The starting design was a 119-residue nanobody that could not be placed reliably on its target, a Regulator of ribonuclease B activity domain protein from Cellvibrio. All structures and binding changes described here were predicted by computation, and none was measured.

Target sequence: MEFPNDDDGGLLQMLHEHGIDLTAPMDLEFGVHCPDEATALQIETALQAAGYKAHALYDEGDLEEGEVMTAENEESWPFWAVVVFINMVPEYHEIQRIQAHLNELAGPLGGKSDGWGAVIE

Starting design: QGQLVESGGGLVQPGGSLRLSCADAGSGFEDDSLAWYRQAPGKERELVARIWSSGRPKYADFVKGRFTISRDNAKSTLYLQMNSLKPEDTAMYYCARFIKSGPILFEYWGQGTRVTVSA

Computed backbone of the complex, before any changes:
Amino acid sequence: MEFPNDDDGGLLQMLHEHGIDLTAPMDLEFGVHCPDEATALQIETALQAAGYKAHALYDEGDLEEGEVMTAENEESWPFWAVVVFINMVPEYHEIQRIQAHLNELAGPLGGKSDGWGAVIE
Amino acid sequence: QGQLVESGGGLVQPGGSLRLSCADAGSGFEDDSLAWYRQAPGKERELVARIWSSGRPKYADFVKGRFTISRDNAKSTLYLQMNSLKPEDTAMYYCARFIKSGPILFEYWGQGTRVTVSA
């Protein structure tokens, strides 16, 4: 099975390499990056109003005690997000459509569609 | 399921050493955060050590300088050098690979390798 050469295609290829059946519905999560709590709550409300199962969350990050935020440790920074839960067949064009729709709804409020993943196990 | 394969476990006397390995045939290994976890019988799984794509390590307090986590991206392999082993280190040791997509975290786990430290 061949996948497009972009971030979404790469995630599908990774799932395929790990033996996941991509032809069956599965639980997916879509992320919306938010600059702060107020924005996350506004976006949560807007996405719920549009029919999505959406929840704002705060990720405390992985910085160690006494560690400060730097460009080198950005992957460990705390952040706000809204996560959208959808059970669907993980079809490439649908995944792209959903991300575009989330970005259309969240963008005016200051959010940005930012990645997706599968619930595995 | 999953392509993480741990090895290097075994039976060792207190004060001994073991080197655990975890190989992954999947793509993108060099971009991911990796970790070793352990689970003793009747206990919850606990972090032993984590290493980010930058090479920055993090250790659980109980390690106290006895273990060293490392990665070899060319071989797609994660290592744990365990020295000065104690009976309380007896556990099943698991390799974990964490893949981040925005706020979403994929977690992949190996089947584990058993370490027994017997007096």
């Amino acid at each position: 099975m061949e996948f497009p050469n972009d971030d979404d295609g790469g995630l599908l290829q990774m799932l395929h390499e790990h033996g996941i059946d991509l032809t069956a519905p599965m639980d997916l999560e879509f992320g919306v990056h938010c600059p702060d709590e107020a924005t996350a709550l506004q976006i949560e409300t807007a996405l719920q109003a549009a029919g999505y199962k959406a929840h704002a969350l705060y990720d405390e990050g992985d910085l160690e005690e006494g560690e400060v935020m730097t460009a080198e440790n950005e992957e460990s920074w705390p952040f706000w997000a809204v996560v959208v839960f959808i059970n669907m067949v993980p079809e490439y064009h649908e995944i792209q459509r959903i991300q575009a729709h989330l970005n259309e709804l969240a963008g005016p409020l200051g959010g940005k569609s930012d990645g997706w993943g599968a619930v595995i196990e | 399921q999953g392509q993480l394969v741990e090895s290097g476990g075994g039976l060792v006397q207190p004060g001994g050493s073991l080197r655990l390995s975890c190989a992954d045939a999947g793509s993108g290994f060099e971009d991911d955060s990796l970790a070793w976890y352990r689970q003793a019988p009747g206990k919850e799984r606990e972090l032993v050590a984590r290493i980010w794509s930058s090479g920055r390590p993090k250790y659980a307090d109980f390690v106290k300088g006895r273990f060293t986590i490392s990665r070899d991206n060319a071989k797609s392999t994660l290592y744990l050098q365990m020295n000065s082993l104690k009976p309380e280190d007896t556990a099943m040791y698991y390799c974990a690979r964490f893949i981040k997509s925005g706020p979403i975290l994929f977690e992949y786990w190996g089947q584990g390798t058993r370490v027994t430290v017997s007096a």

Numbering is sequential along each chain, without an antibody scheme. Each mutant was made from the best design so far, and its swaps were kept only if it ranked higher.

In the Tyr108Gly mutant, predicted recognition of the target was poorer than in the starting design. The swap removed an aromatic side chain from CDR3, the third binding loop. Glycine may have loosened the loop, but neither design had a pose reliable enough to supply an explanation.

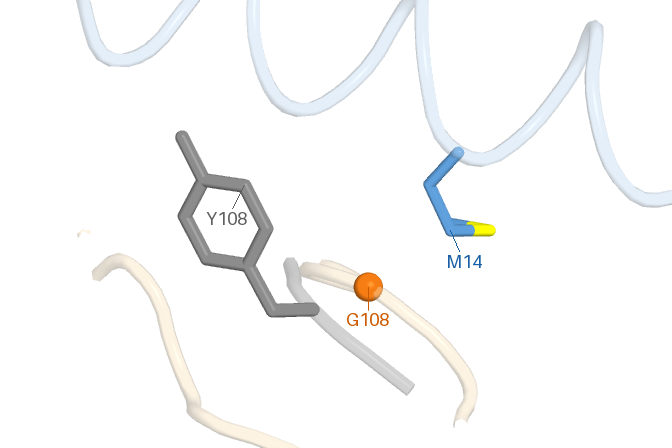
Tyr108Gly near target Met14, with the old binder laid onto the new pose, the old side chain in gray, the new residue in orange and the target in blue. Each close-up shows one of several predicted models, with close polar atoms joined by dashes; a bond that most other predictions lack is treated as absent in the text.

Once Ile104Val was made in CDR3, the binder was predicted to grip the target more tightly, and the swap was kept. A credible pose emerged, with Val104 resting against target Glu29, Val83 and Trp116. Valine is one carbon smaller and may have been easier to seat in this version of the loop.

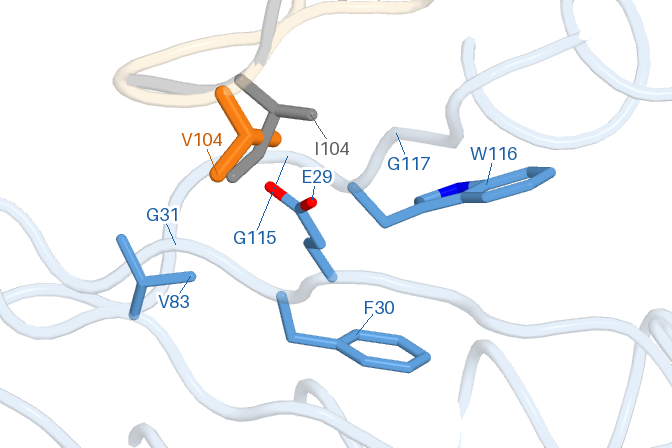
Ile104Val among target Glu29, Gly31, Val83 and Trp116.

Versus the best design so far, the CDR3 mutant with Lys100Arg and Pro103His was predicted to be the stronger binder, and both swaps were carried forward. Lys100 had only grazed target Glu75 and Phe79, whereas Arg100 lay against Glu75. Pro103 had touched target Gly31, Phe79, Ala81 and Asp114. His103 met His33, Phe79 and Asp114, and hydrogen-bonded to Asp114 through both backbone and side chain.

Proline has no backbone NH to donate, so replacing it plausibly helped beside a target strand, although neither swap was made alone. Elsewhere, binder Arg56 gained a salt bridge to target Glu67, Val104 traded target Glu29 and Val83 for Gly115, and Leu105 lost its backbone bond to target Ala118.

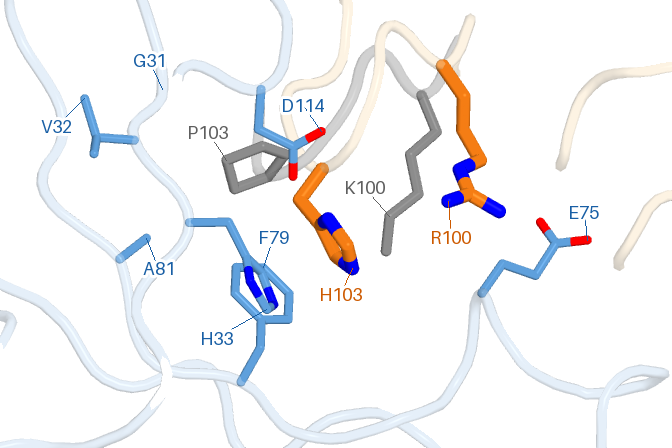
Pro103His and Lys100Arg with target His33, Glu75, Phe79 and Asp114.

Ser33Phe in CDR1 and Gly102Leu in CDR3 were modeled together and appeared to impair binding severely. Ser33 had made no steady target contact, and Gly102 had just brushed target Asp114 and Gly115. The mutant had no dependable pose. Leucine may have crowded the loop, but the bulky phenylalanine could also have been responsible.

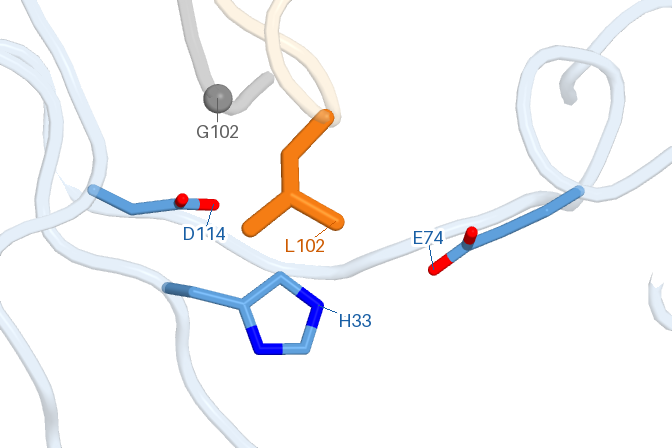
Gly102Leu laid onto the earlier pose, beside target His33, Glu74 and Asp114.

When the CDR3 mutant Phe106Arg was assessed, its computed binding was weaker than that of the best design so far. Phe106 had lain between the target's helical Leu11 and Leu15 and its strand residues Trp116 to Ala118. Arg106 touched target Gly117 and Val119 and formed a salt bridge with Glu29, but left both leucines, while binder Glu107 lost its backbone bonds to target Ala118 and Ile120. The new contacts apparently could not repay the lost hydrophobic packing and strand pairing.

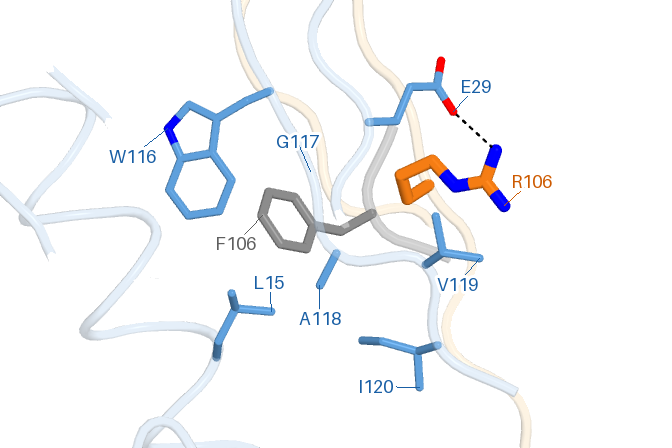
Phe106Arg with target Leu15, Glu29 and Trp116 through Ile120.

The prediction for Lys58Val with Ser101Asp was a large loss in affinity. Lys58, in CDR2, had formed a salt bridge with target Asp62. Ser101, in CDR3, had touched target Leu11 and hydrogen-bonded to the Trp116 backbone. No trustworthy pose remained. Removing a positive charge and adding a negative one probably suited this acidic target poorly, though the effects could not be separated.

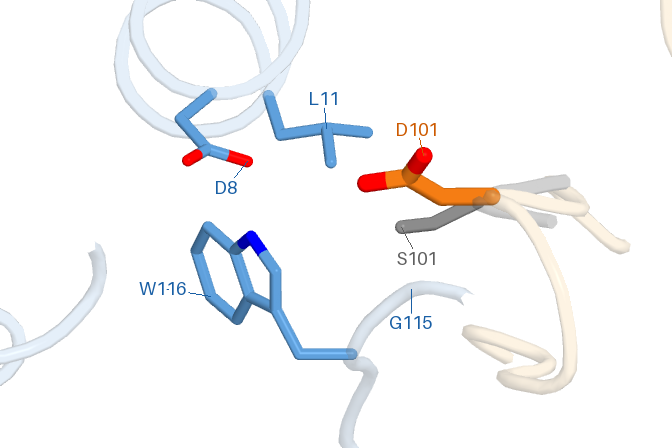
Ser101Asp laid onto the earlier pose, near target Asp8, Leu11, Gly115 and Trp116.

In the CDR3 mutant with Ile99Met and Tyr108Trp, predicted recognition was about equal to that of the best design so far, so neither swap was kept. Met99 touched target Met14 as isoleucine had, and Trp108 added Met14 to the tyrosine's contacts with target His18 and Ile120. Binder Leu105 regained its backbone bond to target Ala118, while Arg100 left target Glu75. The larger ring brought no evident net benefit.

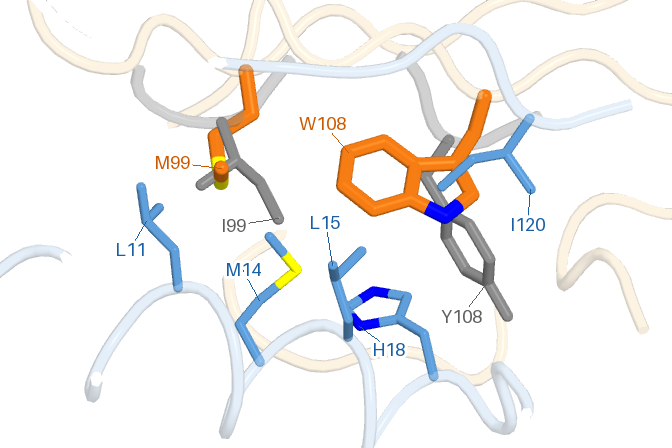
Tyr108Trp and Ile99Met with target Met14, His18 and Ile120.

Once Ser27Ala and Ser101Thr were made, the binder was expected to hold the target far more loosely. Alanine removed the CDR1 hydroxyl that had hydrogen-bonded to target Glu17. Thr101 preserved the serine's contacts with target Leu11 and Trp116, but nearby His103 lost its backbone pairing with target Asp114. Either the missing hydroxyl or a loop disturbed by threonine's extra methyl could have accounted for the drop.

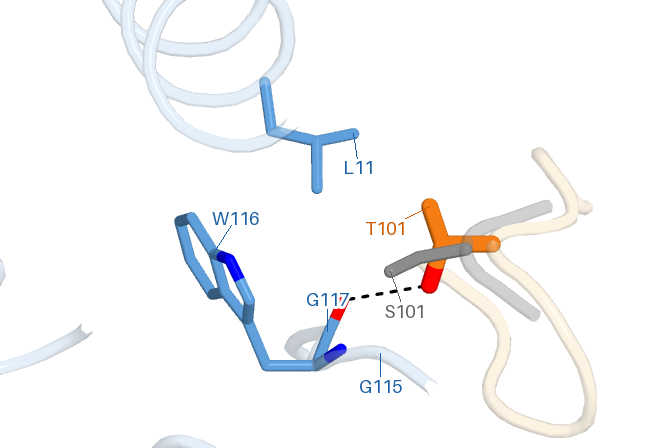
Ser101Thr beside target Leu11, Gly115, Trp116 and Gly117.

Versus the best design so far, His103Arg was modeled as the weaker binder. Arginine retained the packing against target His33, Phe79 and Asp114 and the backbone pairing with Asp114, but lost the other hydrogen bonds to that aspartate. Histidine's compact geometry seemed to matter more than a full positive charge.

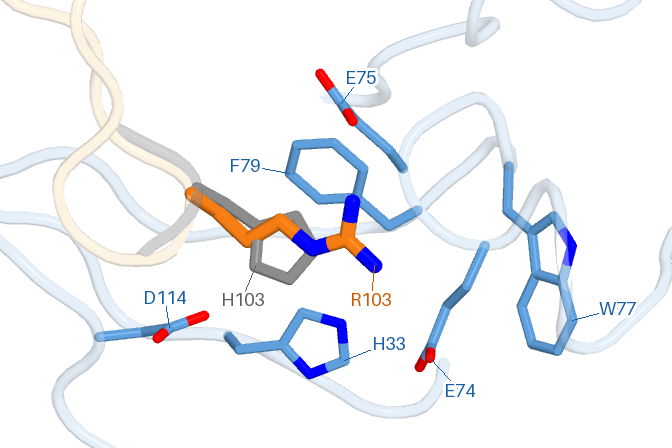
His103Arg with target His33, Glu75, Phe79 and Asp114.

The reversal Val104Ile was modeled and appeared to leave binding essentially unaffected, so valine stayed. Isoleucine kept the contacts with target Gly115 and Trp116 and also reached Glu29 and Gly31. Valine's earlier advantage therefore seemed to depend on the surrounding loop, which had since changed.

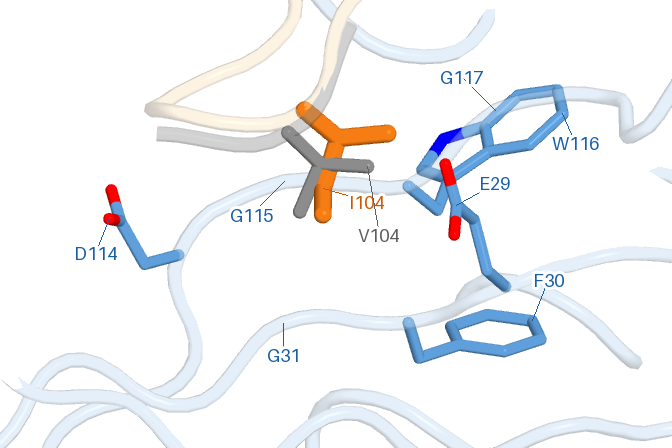
Val104Ile among target Glu29, Gly31, Gly115 and Trp116.

When Leu105Ser and Phe106Ile were assessed together in CDR3, computed binding was stronger, and this mutant became the best design so far. Leu105 had only skimmed target Gly117 and Ala118, whereas Ser105 paired with the Ala118 backbone. Ile106 held on to target Leu11, Leu15 and Gly117 but gave up Trp116 and Ala118, and binder Arg50 lost a salt bridge to target Asp62. The smaller side chains may have let the loop lie better along the strand while still covering the leucines.

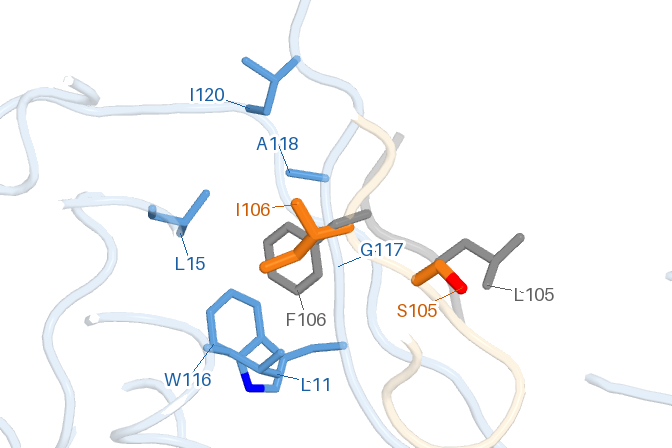
Phe106Ile and Leu105Ser with target Leu11, Leu15, Gly117 and Ala118.

For Ser105Asn with Tyr108Lys, the prediction was a steep fall in affinity. Ser105 had paired with target Ala118, while Tyr108 had leaned on target His18 and Ile120 and hydrogen-bonded to His18 and the Met14 backbone. The mutant could not be placed with confidence. A charge may have been unwelcome on that partly hydrophobic patch, or asparagine may have disfavored strand pairing.

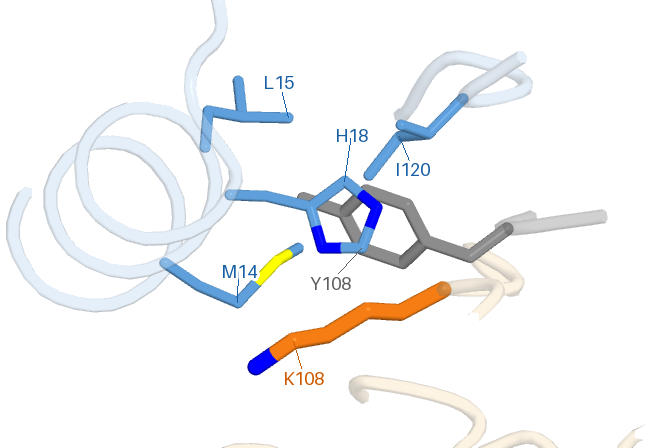
Tyr108Lys near target Met14, Leu15, His18 and Ile120.

In the Ile106Phe mutant, predicted recognition was poorer than in the best design so far. The ring kept isoleucine's contacts and added target Met14, Trp116 and Ala118, so the contacts alone did not explain the loss. This reversal did isolate position 106: alongside Ser105, isoleucine was preferred, perhaps because its branched side chain favors an extended backbone.

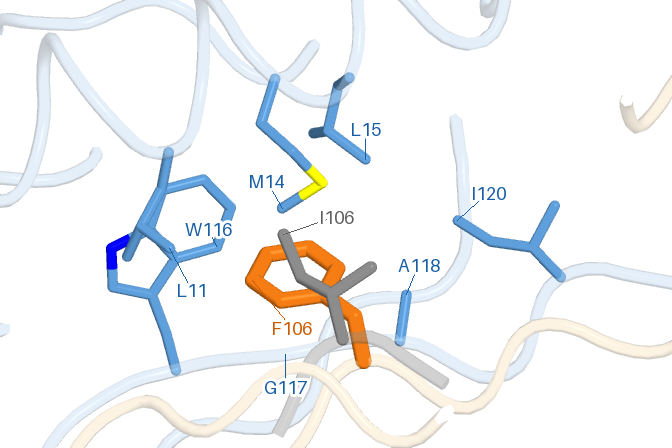
Ile106Phe with target Leu11, Met14, Leu15, Trp116 and Ala118.

Once Pro57Thr was made in CDR2, the binder was predicted to grip more tightly, and the swap was kept. Both residues made only glancing contact with target Glu64, and the contact gained lay elsewhere, a hydrogen bond from the binder's Ser27 backbone to target Glu17. Any benefit was probably indirect, perhaps from releasing proline's backbone constraint.

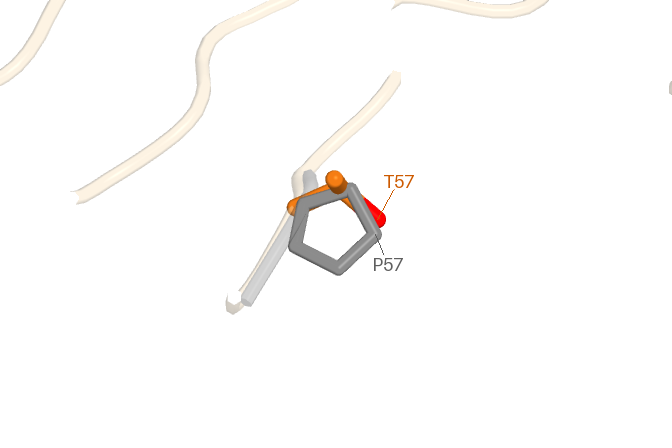
Pro57Thr, with no target residue close enough to be drawn.

Versus the best design so far, the mutant with Ser101Tyr and Val104Trp was predicted to be much the weaker binder. Tyr101 touched target Asp7 and Leu11 but lost the serine's Gly115 contact and its bond to the Trp116 backbone. Trp104 spread beyond target Gly115 and Trp116 to Gly31, Ala81, Val83 and Asp114, hydrogen-bonding to the aspartate. Meanwhile, binder Asp24, Ser27 and His103 lost hydrogen bonds to target His18, Glu17 and Asp114, respectively, suggesting that the added bulk had shifted the binder.

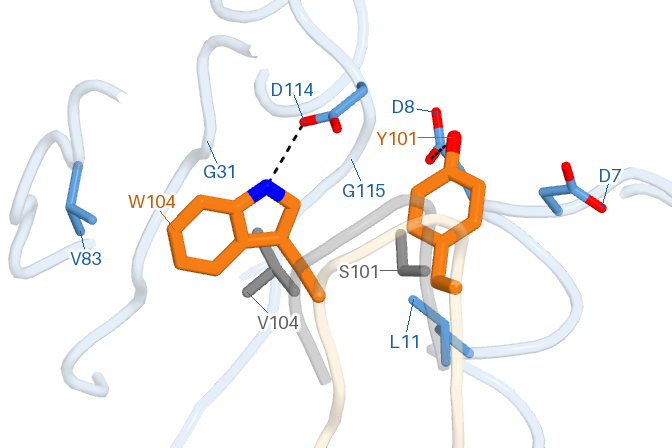
Val104Trp and Ser101Tyr with target Asp7, Leu11, Gly31, Val83 and Asp114.

Tyr108Ala was modeled and appeared to leave binding about the same, so tyrosine stayed. Alanine still touched target Ile120 but lost His18 and the bond to the Met14 backbone, while binder Ile106 traded target Gly117 for Ile120. The ring thus seemed dispensable here, and the earlier glycine result may have reflected backbone flexibility or the different starting loop.

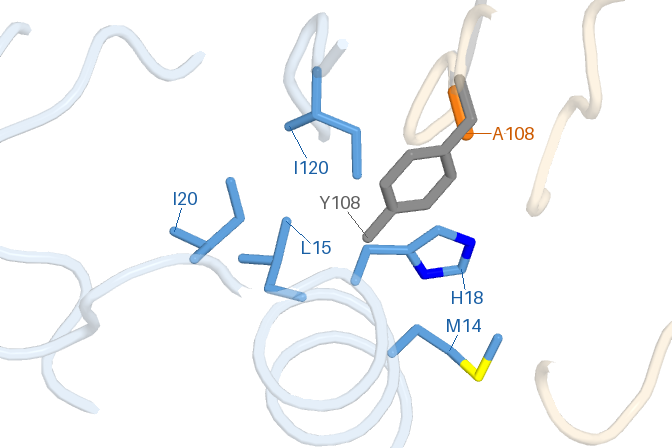
Tyr108Ala near target Met14, His18 and Ile120.

The best design overall carried Pro57Thr, Lys100Arg, Pro103His, Ile104Val, Leu105Ser and Phe106Ile. It ranked far above the start in predicted binding and had a confidently modeled interface.

Final design: QGQLVESGGGLVQPGGSLRLSCADAGSGFEDDSLAWYRQAPGKERELVARIWSSGRTKYADFVKGRFTISRDNAKSTLYLQMNSLKPEDTAMYYCARFIRSGHVSIEYWGQGTRVTVSA

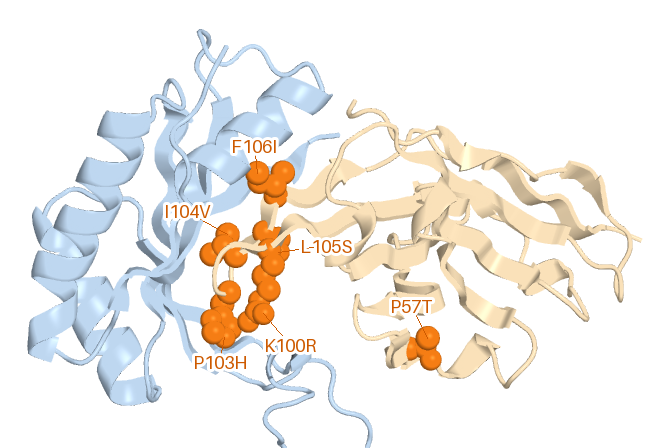
The final complex, with the target pale blue, the binder pale orange and side chains that differ from the start as orange spheres.

The predictions favored a CDR3 running along the target strand from Asp114 to Ile120, held by backbone bonds from binder His103, Ser105 and Glu107 and the adjoining framework Trp109. Along that stretch, the preferred design had a small hydroxyl at 101 for the target's Trp116 backbone, histidine at 103 for Asp114, and a branched hydrophobic residue at 106 for Leu11 and Leu15. Valine or isoleucine served at 104 once the loop had changed, and 108 accepted tyrosine or alanine. Around this core, binder Arg56, Lys58 and Arg100 met target Glu67, Asp62 and Glu75, respectively, Ser27 bonded to target Glu17, and threonine outranked proline at 57.

The predictions disfavored arginine at 103 or 106 and, in the starting loop, glycine at 108. The largest predicted losses came from paired swaps, so their warnings were less specific: avoid added bulk at 101 and 102, a shift toward negative charge, loss of the Ser27 hydroxyl, and asparagine at 105 combined with lysine at 108. Compact side chains that preserved the strand's hydrogen bonds generally fared as well as or better than larger ones that touched more of the target.